Client: The target is a bacterial CSD domain-containing protein: MNQGTIKRIFRDKGFGFIAADDGREVFFHRSELIGVEMEALSEGDSLTFEVIKGQKGPQAAKIKKT

The starting nanobody, numbered sequentially along its chain, is: QVQLQESGGGLVQAGGSLRLSCAASGRTSSIYTMGWFRQAPGKEREFVAAIDLSGGSTKYVDSVKGRFTISRDNSKNTVYLEMNSLKPEDTAVYYCGAATVHPGDPDDPDFYLYWGQGTQVTVSS

In silico complex, binder last:
């Protein structure tokens, strides 16, 4: 289980980037959010997530706000 | 943590050529795509060209097709923009950007997390 904070969020486009605690910058799409809407998220919010290998590179999955 | 440094800009006459370089340092293994954008005074930053660092796929804005070539040297973590048949309309500050995913739209600057400081290209008539 990975942890990080939202680095950038583009709510109208449905994606953003997480600054993971391990130093990676991980892409996320709103379709992977669990229990929270994009509109309730802000830069600096803390998340837990898994990292999966997508066609576009590493992506966050099973994303929960902490 | 990725740093980008552009170089190779300058003053050139219309019809001339320049080669821009963008050297990446830091966590360069996290970079999947690099691109060039440009901004003329009083205008918004516009897409010029992008290259996928793994497969080498390229994309260009229509106004530069056939004149500009983007290429890479992965051993130096460097991307180049070969600019030929330059026009006064190409005058701008050229910025290098790096994305940590393969963007669905490599011409969308929102996918690029890291940016260089820019290098000036001036094309005189």

Consultant: All structures and binding outcomes here are computed predictions rather than measurements.

Client: The first trial is D110E, in the binder's CDR3. What does D110 touch?

Consultant: The starting design has no reliable pose, so that is unknown. The predicted effect is negative. E110 keeps the charge on a longer side chain, but this variant cannot be placed either, leaving the loss unexplained.

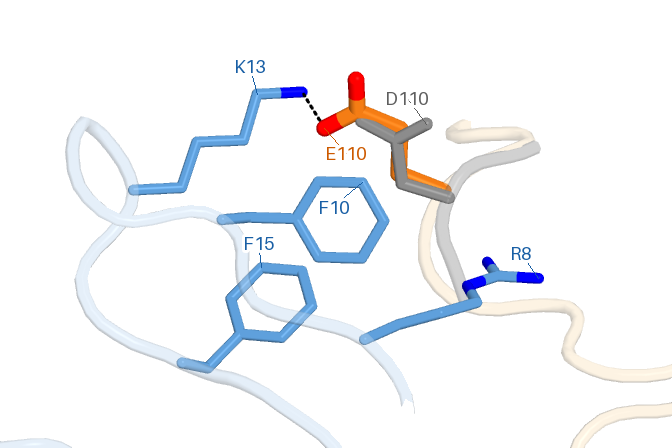
D110E with target R8, F10, K13 and F15; close-ups show the old side chain in gray, the new in orange and target residues in blue. Here and below, any dashes link polar atoms that lie close in one sampled model; some don't hold up in repeat predictions, and the text doesn't count them.

Client: What about F111L, next door, where the contacts are equally unknown?

Consultant: Predicted binding is essentially unchanged. L111 rests against target F15, a reasonable hydrophobic pairing, but the starting design remains the parent.

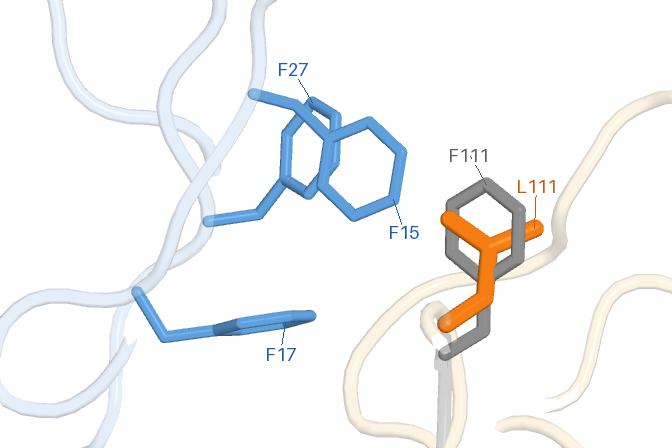
F111L with target F15, F17 and F27.

Client: And F111Y+Y114H, both in CDR3 and both without known contacts?

Consultant: The pair is predicted to bind better and becomes the parent. Y111 lies against target F15, and H114 hydrogen-bonds to target E25. Aromatic packing and a polar partner for the carboxylate could both help, but neither replacement can take the credit alone.

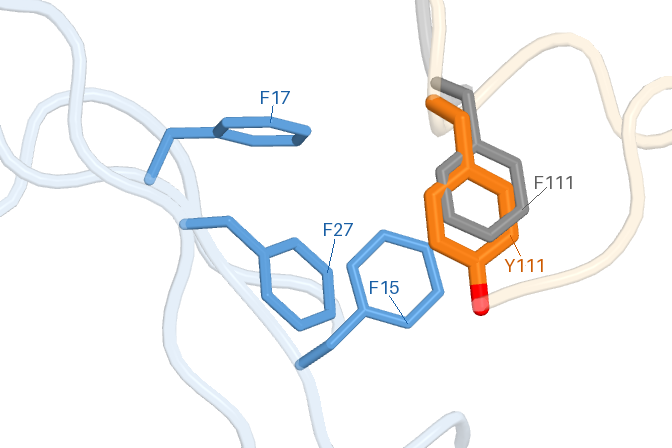
F111Y with target F15, F17 and F27.

Client: In CDR1, Y32 only grazes target G57. What does Y32K do?

Consultant: The modelled interaction gets weaker, so Y32 stays. K32 brushes target K56, G57 and P58, while binder V101 loses contact with target F17. A positive charge near K56 may be unwelcome, or the ring may help support CDR3.

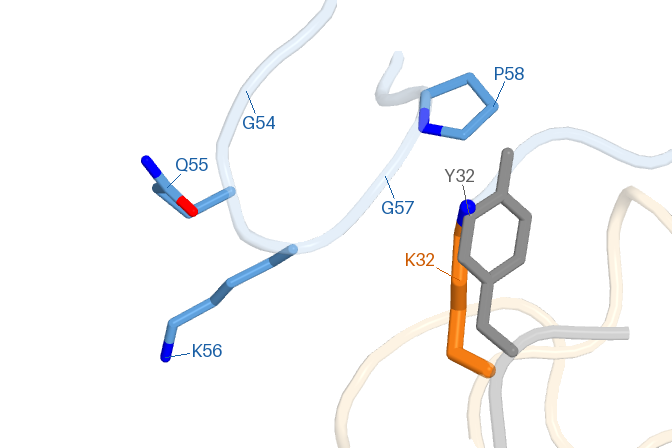
Y32K with target Q55, K56, G57 and P58.

Client: D108 in CDR3 forms a salt bridge with K13, in a target helix. How does D108W fare?

Consultant: It brings a large predicted loss and is dropped. The variant has no dependable pose, but a bulky, neutral ring cannot supply that charge pairing, which is the likely cause.

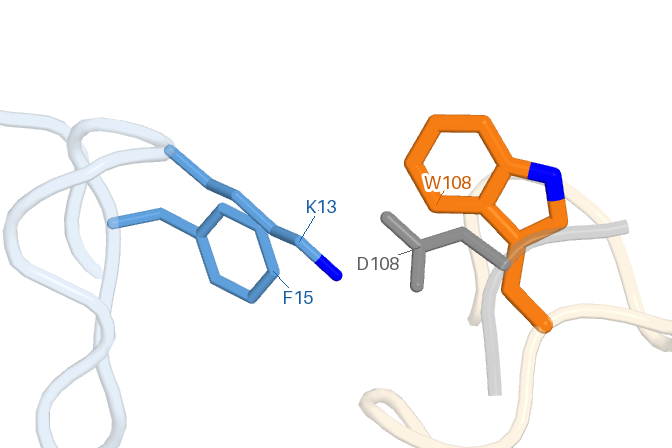
D108W with target K13 and F15.

Client: In this parent, D110 also pairs with target K13 and sits against F10 and F15. What about D110I?

Consultant: Predicted binding is sharply reduced, and D110 is kept. The new contacts cannot be read with confidence. Isoleucine might seem suited to the phenylalanines, but it gives up the salt bridge, which probably matters more.

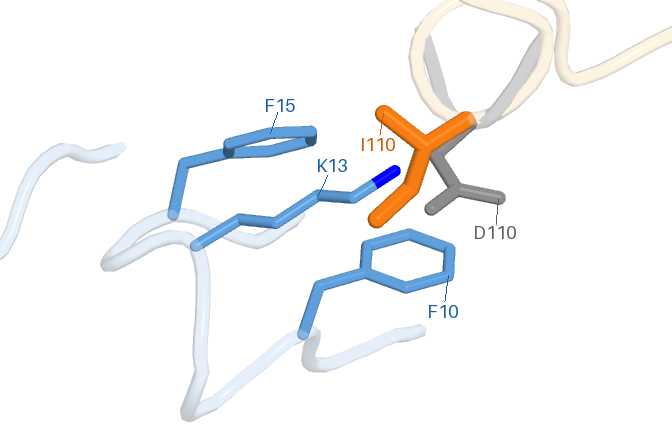
D110I laid onto the parent's pose, with target F10, K13 and F15.

Client: V101, in CDR3, touches target F17, F27 and K56. What happens with V101M?

Consultant: There is a large predicted gain, making this the parent. M101 settles against F27, and binder T100 gains a hydrogen bond to the backbone of target E25. Flexible, unbranched methionine may fit the aromatic surface in a way that seats the neighbouring loop better.

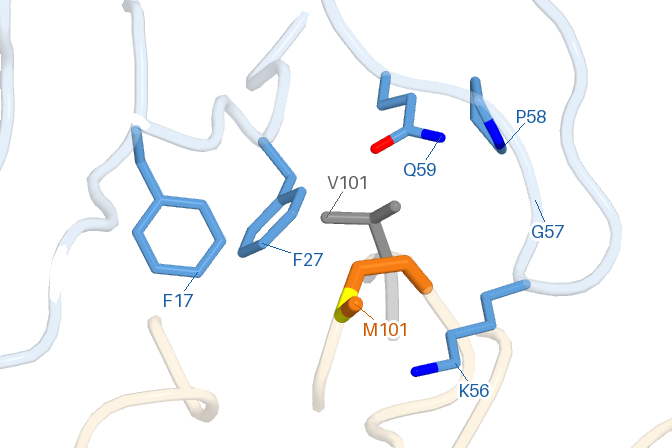
V101M with target F17, F27 and K56.

Client: Further along CDR3, L113 leans on target F17 and E25. How about L113N?

Consultant: That variant is predicted to bind far worse, so leucine stays. No trustworthy pose emerges. Asparagine is similar in size but polar, and presumably makes a poor cover for the F17 ring.

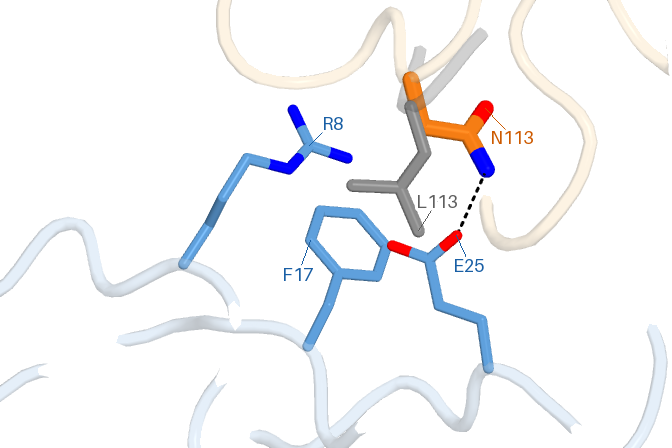
L113N with target R8, F17 and E25.

Client: Take D110S+Y111K. D110 contacts target F10, K13 and F15, while Y111 contacts F15 and F27.

Consultant: The predicted effect is strongly negative, with the pose left uncertain, and the parent stands. The pair removes a salt bridge and puts a charge where a ring met hydrophobic side chains. Either could hurt, and this trial cannot separate them.

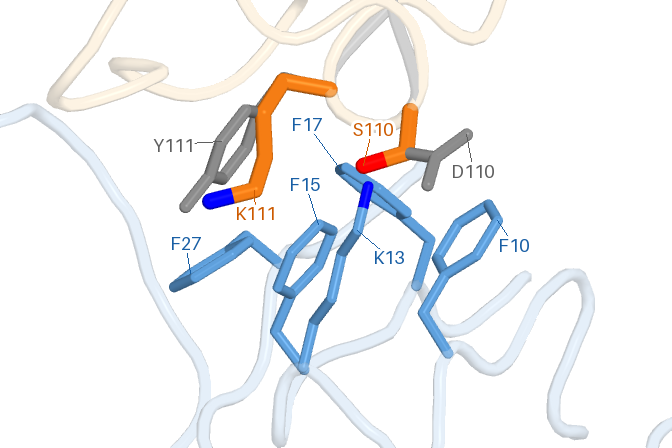
D110S+Y111K laid onto the parent's pose, with target F10, K13, F15 and F27.

Client: G104, in CDR3, has no consistent contact with the target. What does G104I do?

Consultant: Predicted binding is improved, and the replacement is carried forward. I104 reaches K56 in a target loop. Lysine has a long hydrocarbon stem, which probably offers isoleucine a surface that glycine cannot use.

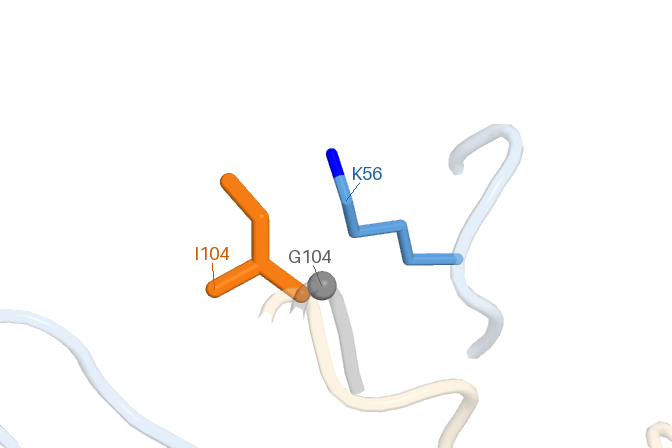
G104I with target K56.

Client: With I104 against target K56, what about I104Y?

Consultant: The modelled interaction gets stronger, so Y104 enters the parent. It keeps the K56 contact and also reaches target F27. The larger, flat side chain appears to span the space between loop and strand.

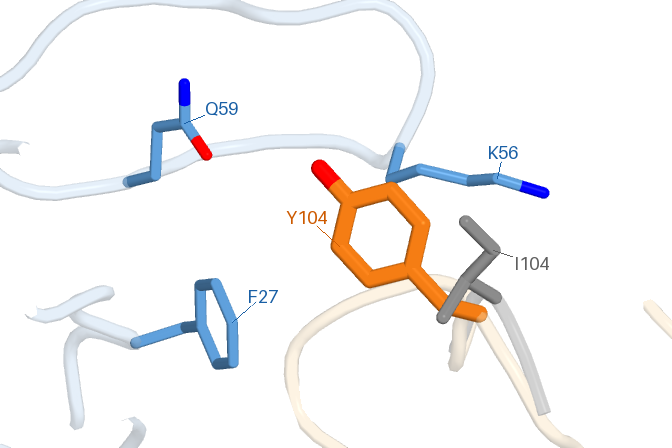
I104Y with target F27, K56 and Q59.

Client: Back in CDR1, R27 lies against target G23. How does R27S turn out?

Consultant: The predicted effect is about neutral, and the parent keeps R27. S27 makes no lasting contact with the target, which suggests that the arginine's contact contributes little.

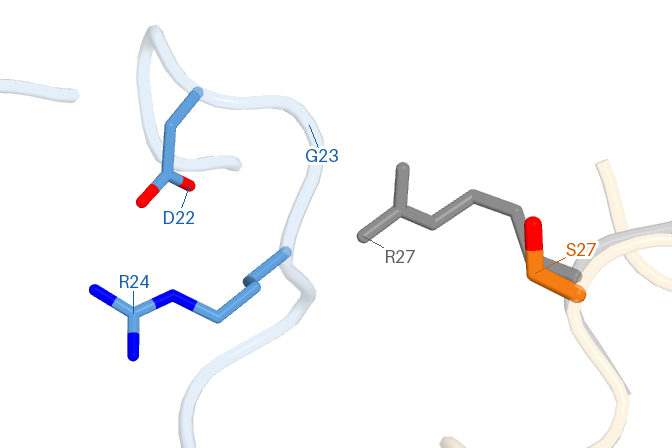
R27S with target D22, G23 and R24.

Client: Y104 touches target F27 and K56. What follows from Y104K?

Consultant: It gives a predicted loss and is set aside. K104 no longer reaches F27 and only skims K56. Lost ring packing and repulsion between the lysines are both plausible reasons.

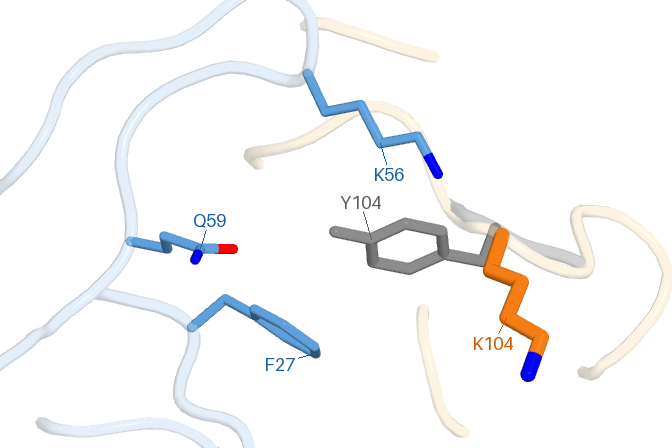
Y104K with target F27, K56 and Q59.

Client: And Y104F, starting from those same tyrosine contacts?

Consultant: Predicted binding is much the same, so Y104 remains. F104 also lies against target F27 and K56, implying that the ring does the work and the hydroxyl adds little.

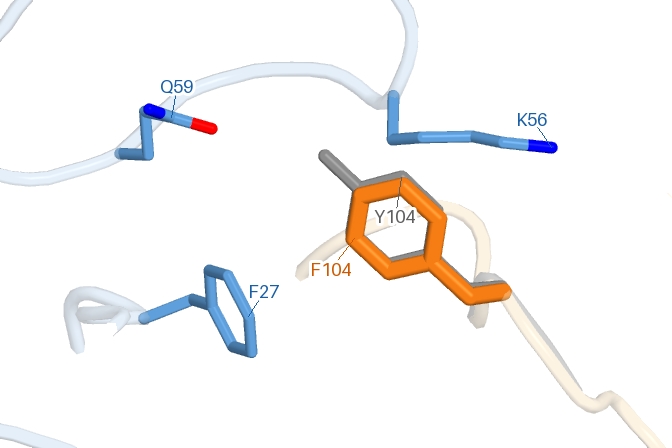
Y104F with target F27, K56 and Q59.

Client: What does D110I do in the present parent, where D110 still meets target F10 and F15 and pairs with K13?

Consultant: Again the predicted loss is large, and aspartate stays. This time there is a readable pose: I110 touches all those residues, but without the salt bridge. Binder Y111 also loses target F27, and L113 loses target R8. The aspartate may therefore help position this whole stretch of CDR3. Charge alone may not suffice, given the predicted loss with glutamate in the starting design.

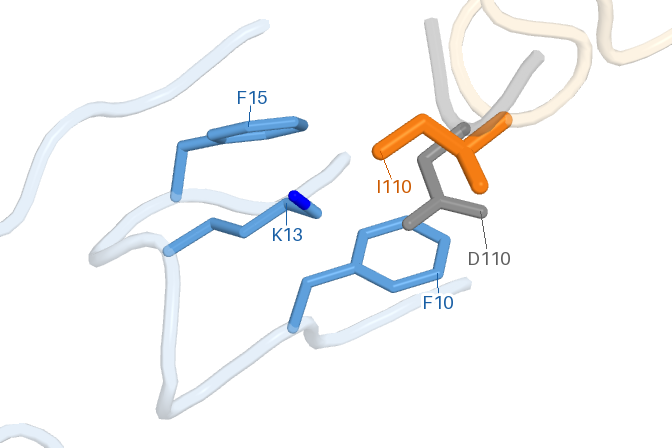
D110I with target F10, K13 and F15.

Client: M101 now contacts target F27 and K56. How about M101Y?

Consultant: The modelled interaction gets much weaker, so methionine is retained. Y101 keeps those contacts, adds target G57 and P58, and hydrogen-bonds to Q59. Binder T100 and H114 gain contacts with target E25, but T100 loses its hydrogen bond to that residue's backbone, and both Y104 and Y111 come away from F27. The rigid ring seems to displace its neighbours, at a cost that its added contacts do not repay.

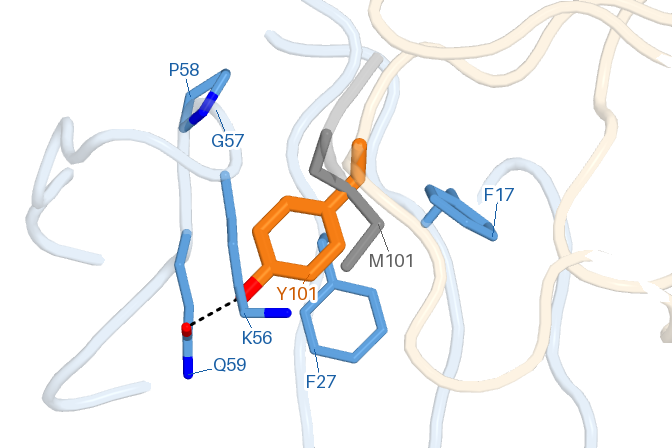
M101Y with target F27, K56, G57, P58 and Q59.

Client: Consider D108V+Y111V, where D108 pairs with target K13 and Y111 rests on F15 and F27.

Consultant: Predicted binding is greatly reduced, and the pair is rejected. The variant cannot be placed reliably. Losing the charge pairing and shrinking the ring to a valine could each contribute, in unknown shares.

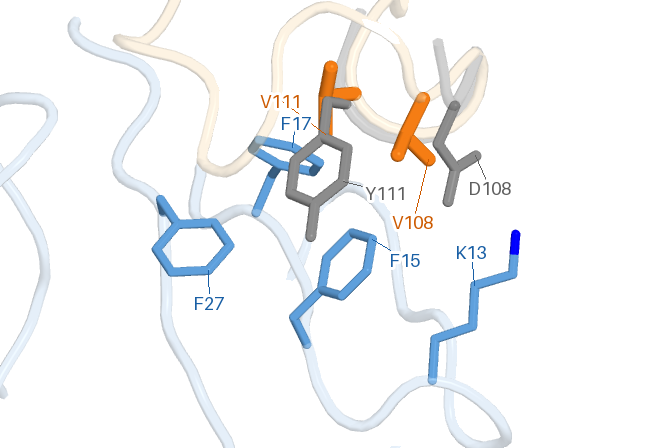
D108V+Y111V with target K13, F15, F17 and F27.

Client: Which design is best overall?

Consultant: The one carrying V101M+G104Y+F111Y+Y114H. It has a confidently modelled interface and is predicted to bind far better than the start. Its sequence is: QVQLQESGGGLVQAGGSLRLSCAASGRTSSIYTMGWFRQAPGKEREFVAAIDLSGGSTKYVDSVKGRFTISRDNSKNTVYLEMNSLKPEDTAVYYCGAATMHPYDPDDPDYYLHWGQGTQVTVSS

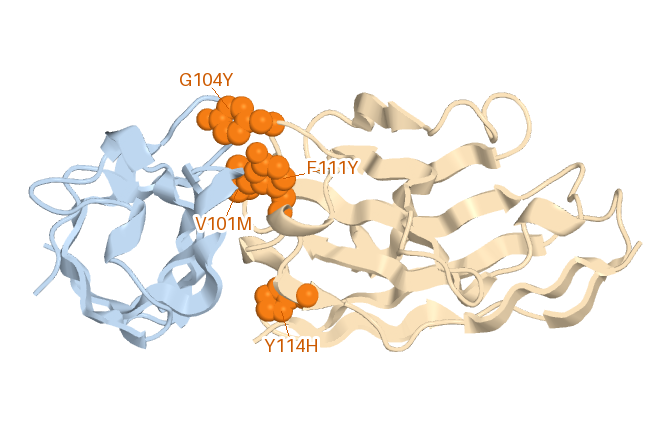
The final complex, with the target in pale blue, the binder in pale orange and side chains that differ from the start as orange spheres.

Client: So what does this target want from a binder?

Consultant: The predictions favor a CDR3 that covers the target's aromatic strand residues, F10, F15, F17 and F27, while pairing with K13. On the binder, that means aspartates at 108 and 110 for K13, flexible methionine at 101, and tyrosine or phenylalanine at 104 against F27 and K56. Hydrophobic leucine suits 113, beside target R8, F17 and E25.

Y111 on target F15 and F27, and H114 bonded to target E25, are favored as a pair. Binder T100 and H102 add hydrogen bonds to the target backbone at E25 and K56, though neither position is varied. In CDR1, tyrosine is preferred to lysine at 32, while 27 tolerates serine.

The predictions argue against trading either aspartate for a hydrophobic residue, placing lysine near target K56, putting asparagine at 113, or crowding 101 with tyrosine. Added contacts appear useful only when the rest of the loop keeps its hold on the aromatic surface.